The surface this antibody covers is a patch of strands and adjoining loops on a heparinase II/III-like C-terminal domain-containing protein from Caulobacteraceae. It is rich in arginine, with tryptophan and smaller nonpolar side chains among the charges.

Target sequence: MAIRFHLAPNVRATIARDQRSVLIQGPTTPAWWLRNDAAEVAIEHSVHYEDGLPRQTSQVVLRARAPAGAGARIRWKLAQVPPQA

Starting antibody Fv: VH: EVQLVQSGAEVKKPGSSVKVSCKASGYTSTDYDMHWVRQAPGQGLEWIGYISDFFDDTKYAQKFQGRVTLTSDKSTSTAYMELSSLRSEDTAVYYCARSTISLGSMDVWGQGTTVTVSS VL: DIQMTQSPSSLSASVGDRVTITCRASEHINIFLSWYQQKPGKVPKLLIYNANSLAEGVPSRFSGSGSGTDFTLTISSLQPEDVATYYCQHIYDRPLTFGQGTRLEIK

Modelled complex:
């Protein structure tokens, strides 16, 4: 099982080595944290179409390790990074 | 309004155990992780581990693996740290500190609990 | 484990001075670094997260910079109330290790 978060162009994702925290940053504030209990987290290639033209992007992919189709679960939460005071 | 209130100071003998409580108020516990950090007299900060109410998991620094247990009671919004087989080197102030699920940075700290281990 | 090394270990400066404190990680930690202030007899207080983002209520004279392995905390104009020990901490991997601290005093 895989859950895919497709990012808009100019949005960057950075994985902490704990494989649990992913910082998602756009060109403007605020940023987002993606916390999860997936077995594997990866940044993979993706494509976004704008006005019929392809733009290269990224996606965050969360993968479970459980046998296919039975009992697999991935929990995740998006939390906005607090703005500066 | 957000507060972490810890249990009082403890004096313990080597070989015994201590359990420190940390009562949280002013926020939803499943939105945050709870960390435990200690500071020996005149020394720096040392991370012990965390517990997550959302993910139902704990992680410990390897140094404490096998001696520390982190638990929480969601109904009372209270986290607990139990440290066993105490030694004189465990004399320190023990802090609970919350982090946002998004950051891992510890934005609210408890007042600290002094644990003294002496024979 | 990722080691965090702060420099200097202690420092004296005058009110109004620009103060810089550095933190070096033993491995590449991207921007996953926090700075804390601990005043004498007080609990630590978060100053900076994600290398350069000010925590709520932190005066604008504080700033953070860096990525990868080398990070800097800067106080643009030192105030008397800034007497404290400053710690960096990474949040990139377990354990979430702290630097050894930098003690800042007023001349």
């Amino acid at each position: 099982m895989a859950i895919r978060f497709h990012l808009a162009p100019n949005v960057r994702a950075t994985i902490a080595r704990d494989q649990r925290s992913v910082l998602i940053q756009g060109p403007t504030t605020p940023a987002w944290w993606l916390r999860n209990d997936a077995a594997e987290v990866a940044i993979e290639h993706s494509v976004h179409y704008e006005d019929g033209l392809p733009r290269q992007t990224s996606q965050v992919v969360l993968r479970a390790r459980a046998p296919a189709g039975a009992g697999a679960r991935i929990r995740w939460k998006l939390a906005q990074v607090p703005p500066q005071a | 309004e957000v507060q972490l209130v810890q249990s009082g100071a403890e004096v313990k003998k080597p070989g015994s155990s201590v359990k420190v409580s940390c009562k949280a108020s002013g926020y939803t516990s499943t939105d945050y992780d709870m960390h435990w950090v200690r500071q020996a007299p005149g020394q720096g900060l040392e991370w012990i581990g965390y517990i997550s109410d959302f993910f139902d998991d704990t992680k410990y620094a390897q140094k404490f693996q096998g001696r520390v247990t982190l638990t929480s009671d969601k109904s009372t919004s209270t986290a607990y740290m139990e440290l066993s087989s105490l030694r004189s080197e465990d004399t320190a102030v023990y802090y609970c500190a919350r982090s946002t699920i998004s950051l891992g940075s510890m934005d609210v700290w408890g007042q600290g609990t002094t644990v003294t281990v002496s024979s | 484990d990722i080691q965090m090394t702060q420099s200097p270990s202690s420092l004296s400066a005058s009110v109004g001075d620009r103060v810089t404190i550095t933190c070096r990680a033993s491995e590449h930690i991207n921007i996953f670094l926090s700075w804390y202030q601990q005043k004498p007899g007080k609990v630590p207080k978060l100053l900076i997260y994600n290398a350069n983002s000010l925590a709520e209520g932190v005066p604008s004279r504080f700033s953070g910079s860096g990525s990868g392995t080398d990070f800097t905390l800067t106080i643009s104009s030192l105030q008397p109330e800034d007497v404290a020990t400053y710690y960096c901490q990474h949040i990139y991997d377990r354990p979430l290790t702290f630097g050894q601290g930098t003690r800042l005093e007023i001349k």

Antibody residues carry H: for the heavy chain or L: for the light chain, target residues have no prefix, and numbering is sequential along each chain. All structures and binding effects here are computed, not measured, and may be mistaken. Each mutant is built on the working design, the best so far, and compared with it.

## Ring swaps in CDR-H2 and CDR-H3

How do H:Phe55→Ile and H:Ser102→Tyr together affect binding? The mutant is predicted to underperform the starting design, so neither change is kept.

H:Phe55 lies against Arg35, Asn36, Asp37 and Arg75, while H:Ser102 touches Trp33 and makes a backbone hydrogen bond to it. The mutant cannot be placed reliably on the target, so its contacts are unknown. Losing a broad ring or crowding a small site could each be responsible.

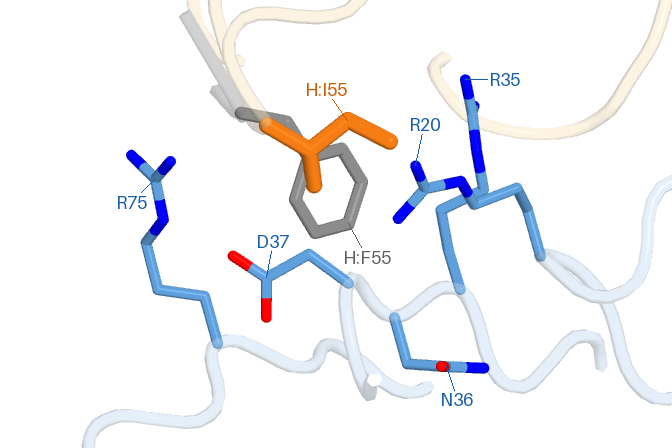
H:Phe55→Ile near Arg35, Asn36, Asp37 and Arg75, with the old side chain gray, the new one orange and target residues blue. These views use one predicted model apiece and draw its polar contacts as dashes; the text counts only contacts that most of the models share.

## An amide and a charge reversal

Would a mutant with H:Ile101→Gln and L:Glu27→Arg bind less well than the working design? No, it is predicted to bind about as well, and the starting design stays.

Glutamine preserves isoleucine's contact with Arg35, loses the backbone hydrogen bond to it, and adds a hydrogen bond to Ser21 and contact with Trp33. L:Arg27 gives up glutamate's salt bridge with Arg17 and finds no lasting partner. Gains and losses may cancel, or both changes may matter little.

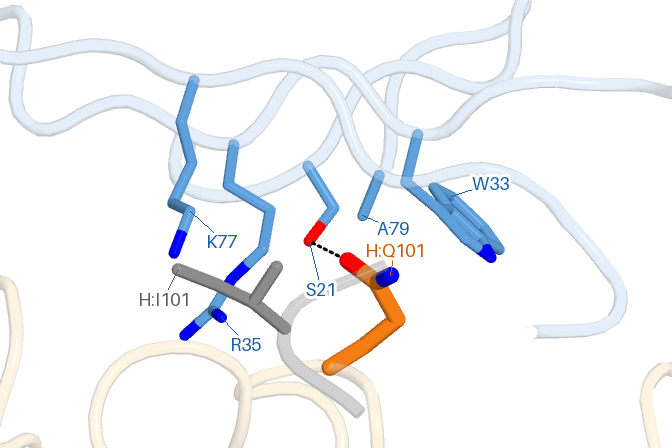
H:Ile101→Gln among Ser21, Trp33, Arg35 and Lys77.

## Threonine at H:33

Would H:Asp33→Thr make binding weaker or stronger? Weaker, according to the prediction, and the change is dropped.

This CDR-H1 aspartate forms a salt bridge with Arg35, which neutral threonine cannot do. The mutant yields no trustworthy bound structure, so the missing charge pair is a likely explanation only.

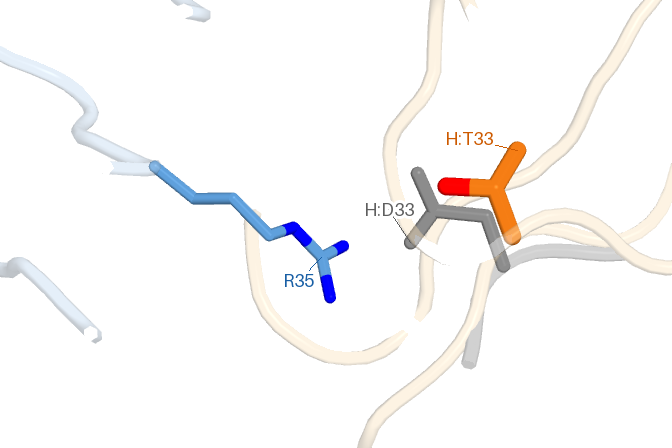
H:Asp33→Thr beside Arg35.

## Aspartate at L:94

Is it fair to say that L:Arg94→Asp outperforms the working design? Yes, it is predicted to bind better, and it becomes the working design.

The old CDR-L3 arginine only grazes Asp18, whereas aspartate rests against Arg17 and forms a salt bridge with it. The neighbours adjust: L:Leu96 meets Arg17 and H:Lys59 pairs with Asp18, while L:Glu27 loses its salt bridge to Arg17, and L:Tyr92 and L:Asp93 stop pressing against that residue. Replacing a positive charge with a negative one near a target arginine plausibly explains the gain.

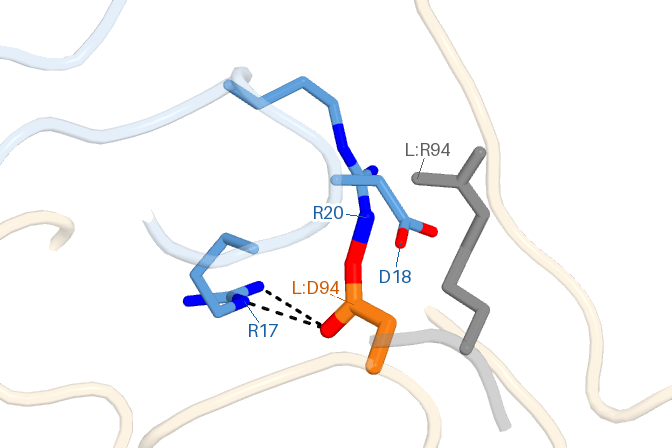
L:Arg94→Asp with Arg17, Asp18 and Arg20.

## Glutamine alone at H:101

What does H:Ile101→Gln do by itself? In the model it probably matches the working design, and isoleucine stays.

Here isoleucine leans on Arg35 and Lys77, and glutamine exchanges that packing for a backbone hydrogen bond to Arg35. As in the earlier pairing, this CDR-H3 position seems to accept either residue.

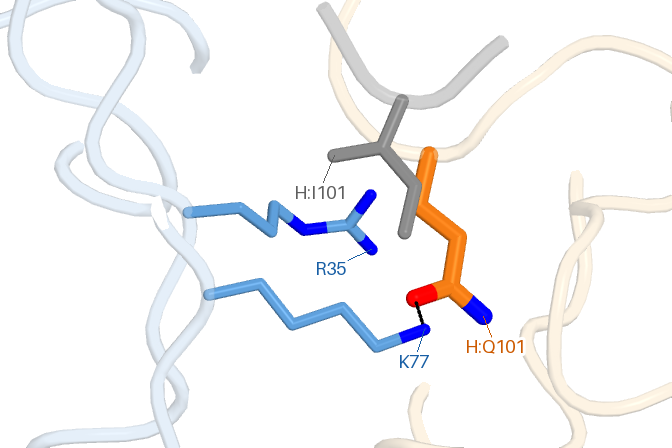
H:Ile101→Gln next to Arg35 and Lys77.

## Isoleucine at L:94

Would the L:Asp94→Ile mutant bind less well? Yes, that is the prediction, so aspartate remains.

Isoleucine cannot form the salt bridge with Arg17 and makes no stable contact of its own. The antibody shifts, losing the H:Lys59 pairing with Asp18 and the H:Thr30 backbone bond to Lys77. New contacts, including H:Phe55 with Arg20 and H:Ile101 with Trp33, apparently do not compensate. This suggests that aspartate contributes more than the mere removal of arginine.

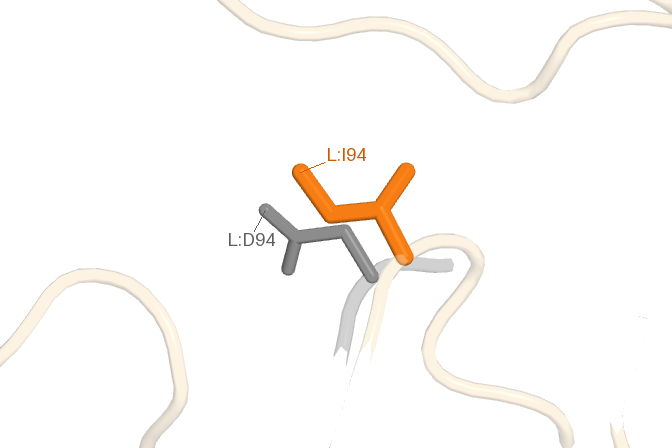
L:Asp94→Ile, with the old binder laid onto the new pose and no target residue close enough to draw.

## Alanine at H:102, arginine at L:53

Do H:Ser102→Ala and L:Ser53→Arg weaken binding or strengthen it? Probably neither: predicted binding is roughly equal, and the pair is not adopted.

Alanine keeps serine's contact with Trp33, adds a backbone hydrogen bond to it and reaches Ala79, so the hydroxyl looks dispensable. In CDR-L2, serine only brushes Pro83 and Gln84, while arginine lies against Gln84. These added contacts bring no evident net benefit.

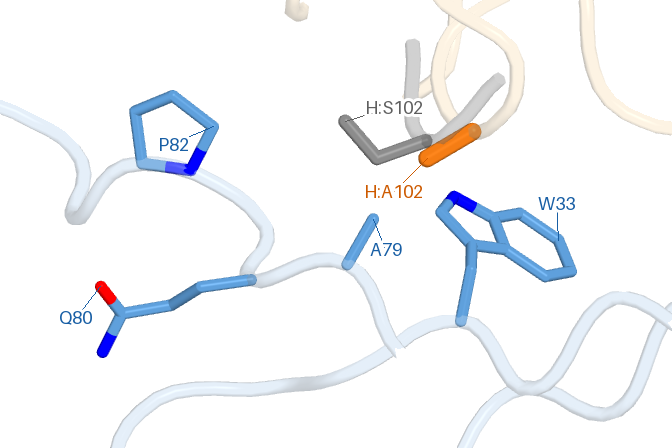
H:Ser102→Ala with Trp33, Ala79, Gln80 and Pro82.

## Valine at H:54, serine at L:94

Does the mutant with H:Phe54→Val and L:Asp94→Ser outperform the working design? No, it is expected to underperform and is set aside.

H:Phe54 contacts Lys77 and makes a backbone hydrogen bond to Arg75, but the shorter valine only skims Arg35 and Arg75. L:Ser94 loses the Arg17 salt bridge. The antibody shifts, again breaking the links from H:Thr30 to Lys77 and H:Lys59 to Asp18. That resemblance to L:Ile94 points toward the lost aspartate, though valine may share the blame.

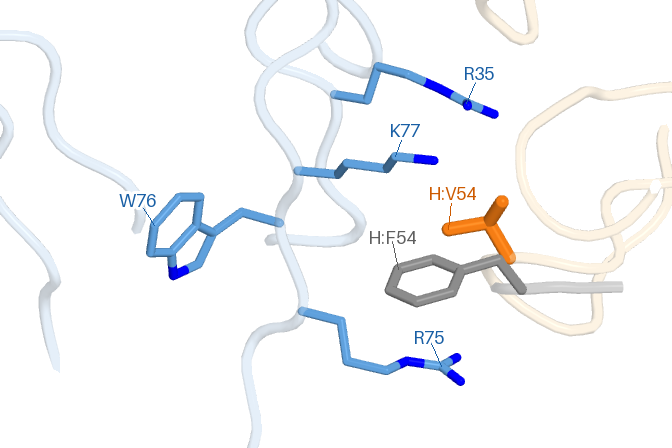
H:Phe54→Val near Arg35, Arg75, Trp76 and Lys77.

## Phenylalanine at H:31

How does H:Asp31→Phe compare with the working design? Its computed binding falls short, so aspartate is retained.

Phenylalanine still touches Lys77, but aspartate's salt bridge to that lysine is gone, along with the neighbouring H:Thr30 backbone bond. A ring can lie along a lysine's carbon chain, yet here that seems a poor substitute for pairing with its charge.

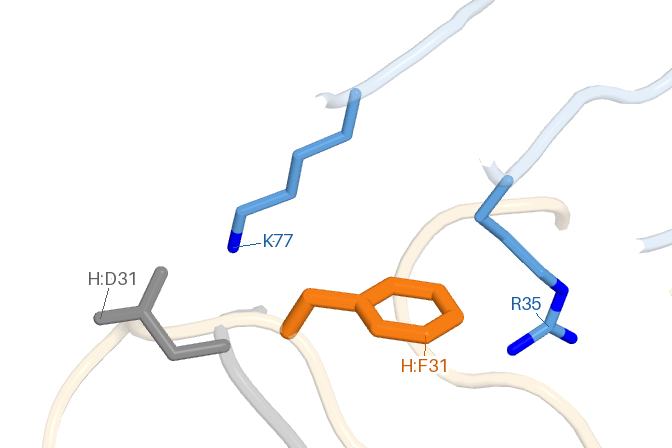
H:Asp31→Phe beside Arg35 and Lys77.

## Asparagine at L:53

Would L:Ser53→Asn bind less well than the working design? No, it is predicted to bind better, and the change is carried forward.

Where serine hardly reaches the target's C-terminal tail, asparagine hydrogen-bonds to Gln84 and the backbone of Pro83. A hydrogen bond from H:Tyr50 to Arg20 is lost elsewhere. The amide reaches farther than a hydroxyl and can both donate and accept, which may suit this tail better than the simple packing that arginine offered.

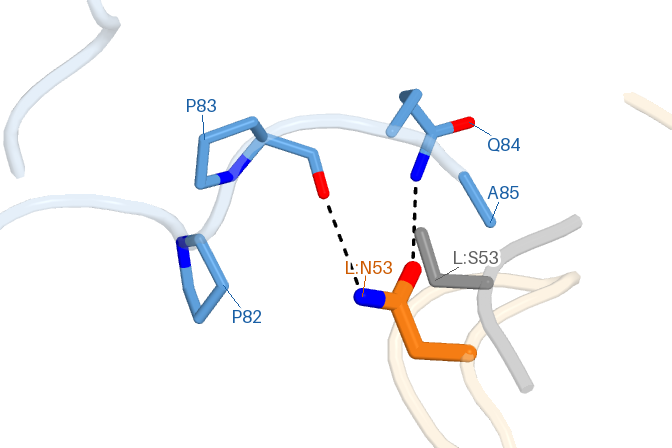
L:Ser53→Asn alongside Pro82, Pro83, Gln84 and Ala85.

## Rings in CDR-L3

Would L:Asp93→His with L:Leu96→Tyr bind more weakly or more strongly? More weakly, the model suggests, and both are discarded.

L:Asp93 hydrogen-bonds to the backbone of Arg17 and Asp18, whereas histidine merely rests against Asp18. Tyrosine, although larger than leucine, keeps little of its contact with Arg17. The L:Asp94 salt bridge to Arg17 and the L:Asn53 bond to Gln84 also disappear, and H:Lys59 comes near the similarly charged Arg20. The rings may fit this loop poorly, but their effects cannot be separated.

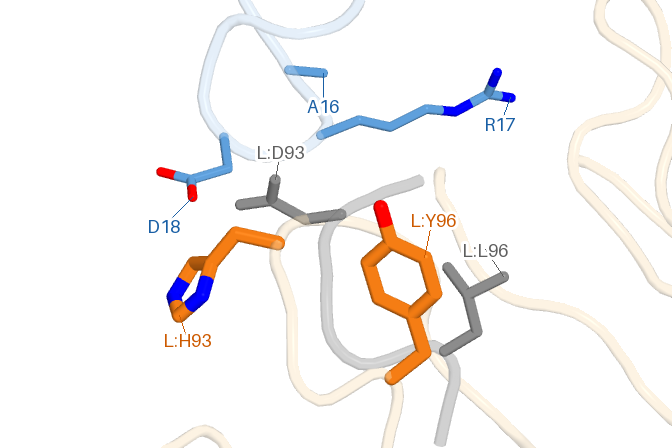
L:Asp93→His and L:Leu96→Tyr around Ala16, Arg17 and Asp18.

## Lysine at H:54, asparagine at H:104

Is it true that H:Phe54→Lys with H:Gly104→Asn outperforms the working design? Yes, by a large predicted margin, and both changes join it.

Lysine preserves phenylalanine's contact with Lys77 and the backbone bond to Arg75, so a ring appears unnecessary there. Glycine has no steady partner, but H:Asn104 hydrogen-bonds to Arg17 and Ser21 and sits against Trp33.

The antibody also shifts. H:Asp33 gains a salt bridge with Arg17, H:Asp31 settles against Lys77 and L:Asn30 meets Thr14, while the links from H:Thr30 to Lys77, H:Lys59 to Asp18 and L:Ile31 to Gln84 are lost. Asparagine's new contacts are a tempting explanation, but neither change is tested alone.

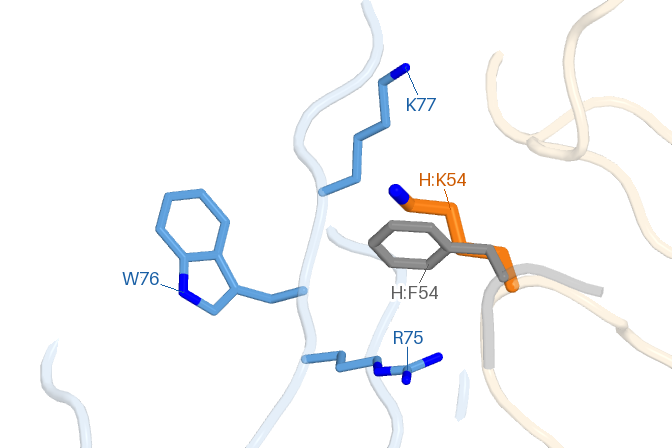
H:Phe54→Lys with Arg75, Trp76 and Lys77.

## Tryptophan at L:91

What effect does L:Ile91→Trp have? The mutant is predicted to trail the working design, and isoleucine stays.

Both residues make a backbone-to-backbone hydrogen bond with Arg17. However, isoleucine lies against Trp33, whereas tryptophan leans on Arg17, and H:Asn104 loses its bond to Ser21. The large ring may disturb the region where CDR-L3 and CDR-H3 meet the target.

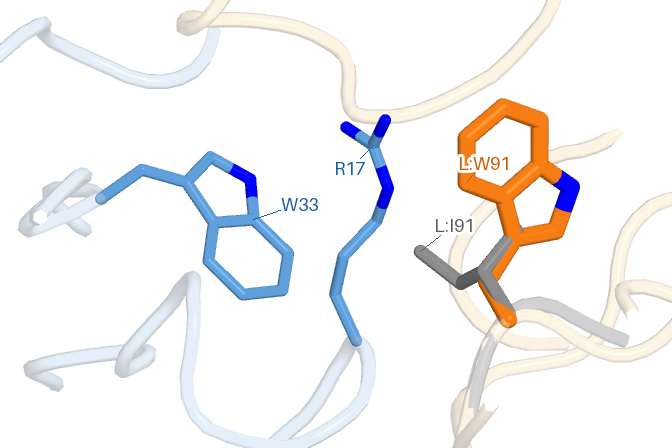
L:Ile91→Trp near Arg17 and Trp33.

## Isoleucine at L:50, tryptophan at L:91

Would L:Asn50→Ile combined with L:Ile91→Trp bind less well than the working design? Yes, far less well in the prediction, and neither is kept.

L:Asn50 scarcely reaches Trp33 and Val81, while isoleucine settles against Leu23 and Val81. Tryptophan now contacts Trp33 but loses the backbone bond with Arg17. H:Asn104 again lets go of Ser21, and packing is lost at Lys77 and Ala79, despite new contacts such as L:Tyr92 with Ala16. The added nonpolar contact seems not to repay the lost hydrogen bonds, though L:Ile50 is never tested alone.

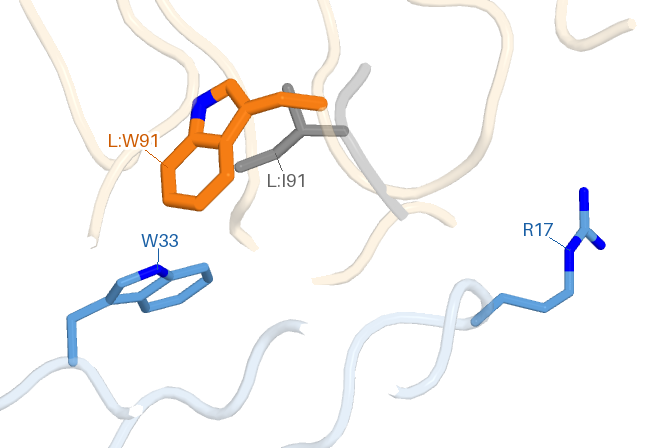
L:Ile91→Trp in the double mutant, with Arg17 and Trp33.

## Nonpolar residues at H:33 and H:56

Do H:Asp33→Ile and H:Asp56→Leu give weaker or stronger binding? Much weaker binding is predicted, and the working design stands.

H:Asp33 forms salt bridges with Arg17 and Arg35, and H:Asp56 with Arg75. Nonpolar side chains can supply none of these. No dependable bound arrangement emerges, so the explanation is an inference, but it agrees with the result for H:Thr33.

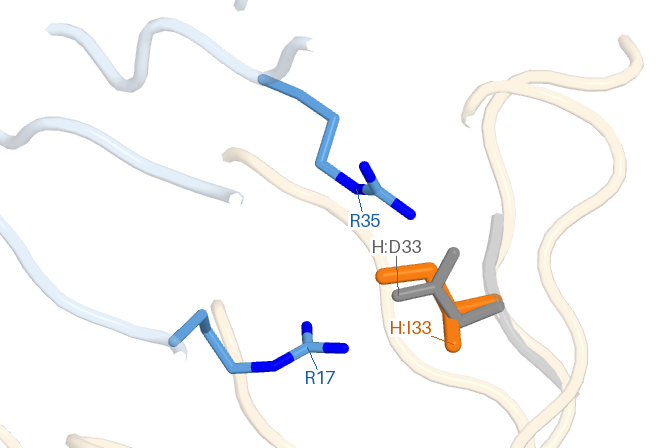
H:Asp33→Ile beside Arg17 and Arg35, with the mutant laid onto the earlier design's pose.

## The resulting design and what the target favors

The best design carries L:Arg94→Asp, L:Ser53→Asn, H:Phe54→Lys and H:Gly104→Asn. It is predicted to bind far better than the start, with a confidently modelled interface.

Final sequence: VH: EVQLVQSGAEVKKPGSSVKVSCKASGYTSTDYDMHWVRQAPGQGLEWIGYISDKFDDTKYAQKFQGRVTLTSDKSTSTAYMELSSLRSEDTAVYYCARSTISLNSMDVWGQGTTVTVSS VL: DIQMTQSPSSLSASVGDRVTITCRASEHINIFLSWYQQKPGKVPKLLIYNANNLAEGVPSRFSGSGSGTDFTLTISSLQPEDVATYYCQHIYDDPLTFGQGTRLEIK

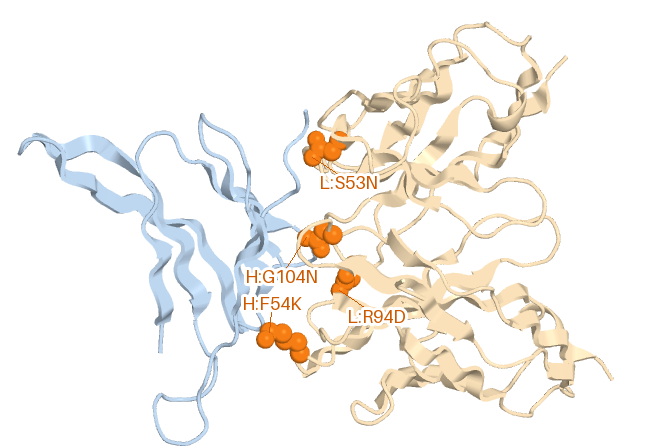
The whole final complex, with the target pale blue, the binder pale orange and side chains that differ from the start as orange spheres.

The predictions favor acidic side chains facing the target's positive charges: H:Asp31 at Lys77, H:Asp33 at Arg17 and Arg35, and, on less direct evidence, H:Asp56 at Arg75. Aspartate is also the preferred residue among those tried at L:94, although in the final model it sits near the like-charged Asp18 and no longer bridges to Arg17.

Nonpolar contact comes from H:Phe55 between Arg35 and Arg75, and from L:Phe32 and L:Ile91 at Trp33. Short amides appear to suit L:53, by Gln84, and H:104, by Arg17 and Ser21, the latter tested only alongside H:Lys54. There is some latitude for glutamine at H:101 and probably alanine at H:102.

The predictions argue against neutralizing the aspartates at H:31, H:33 and L:94, and against tryptophan at L:91. With less certainty, because the changes came in pairs, they also discourage small branched residues at H:54 and H:55 and rings at H:102, L:93 and L:96.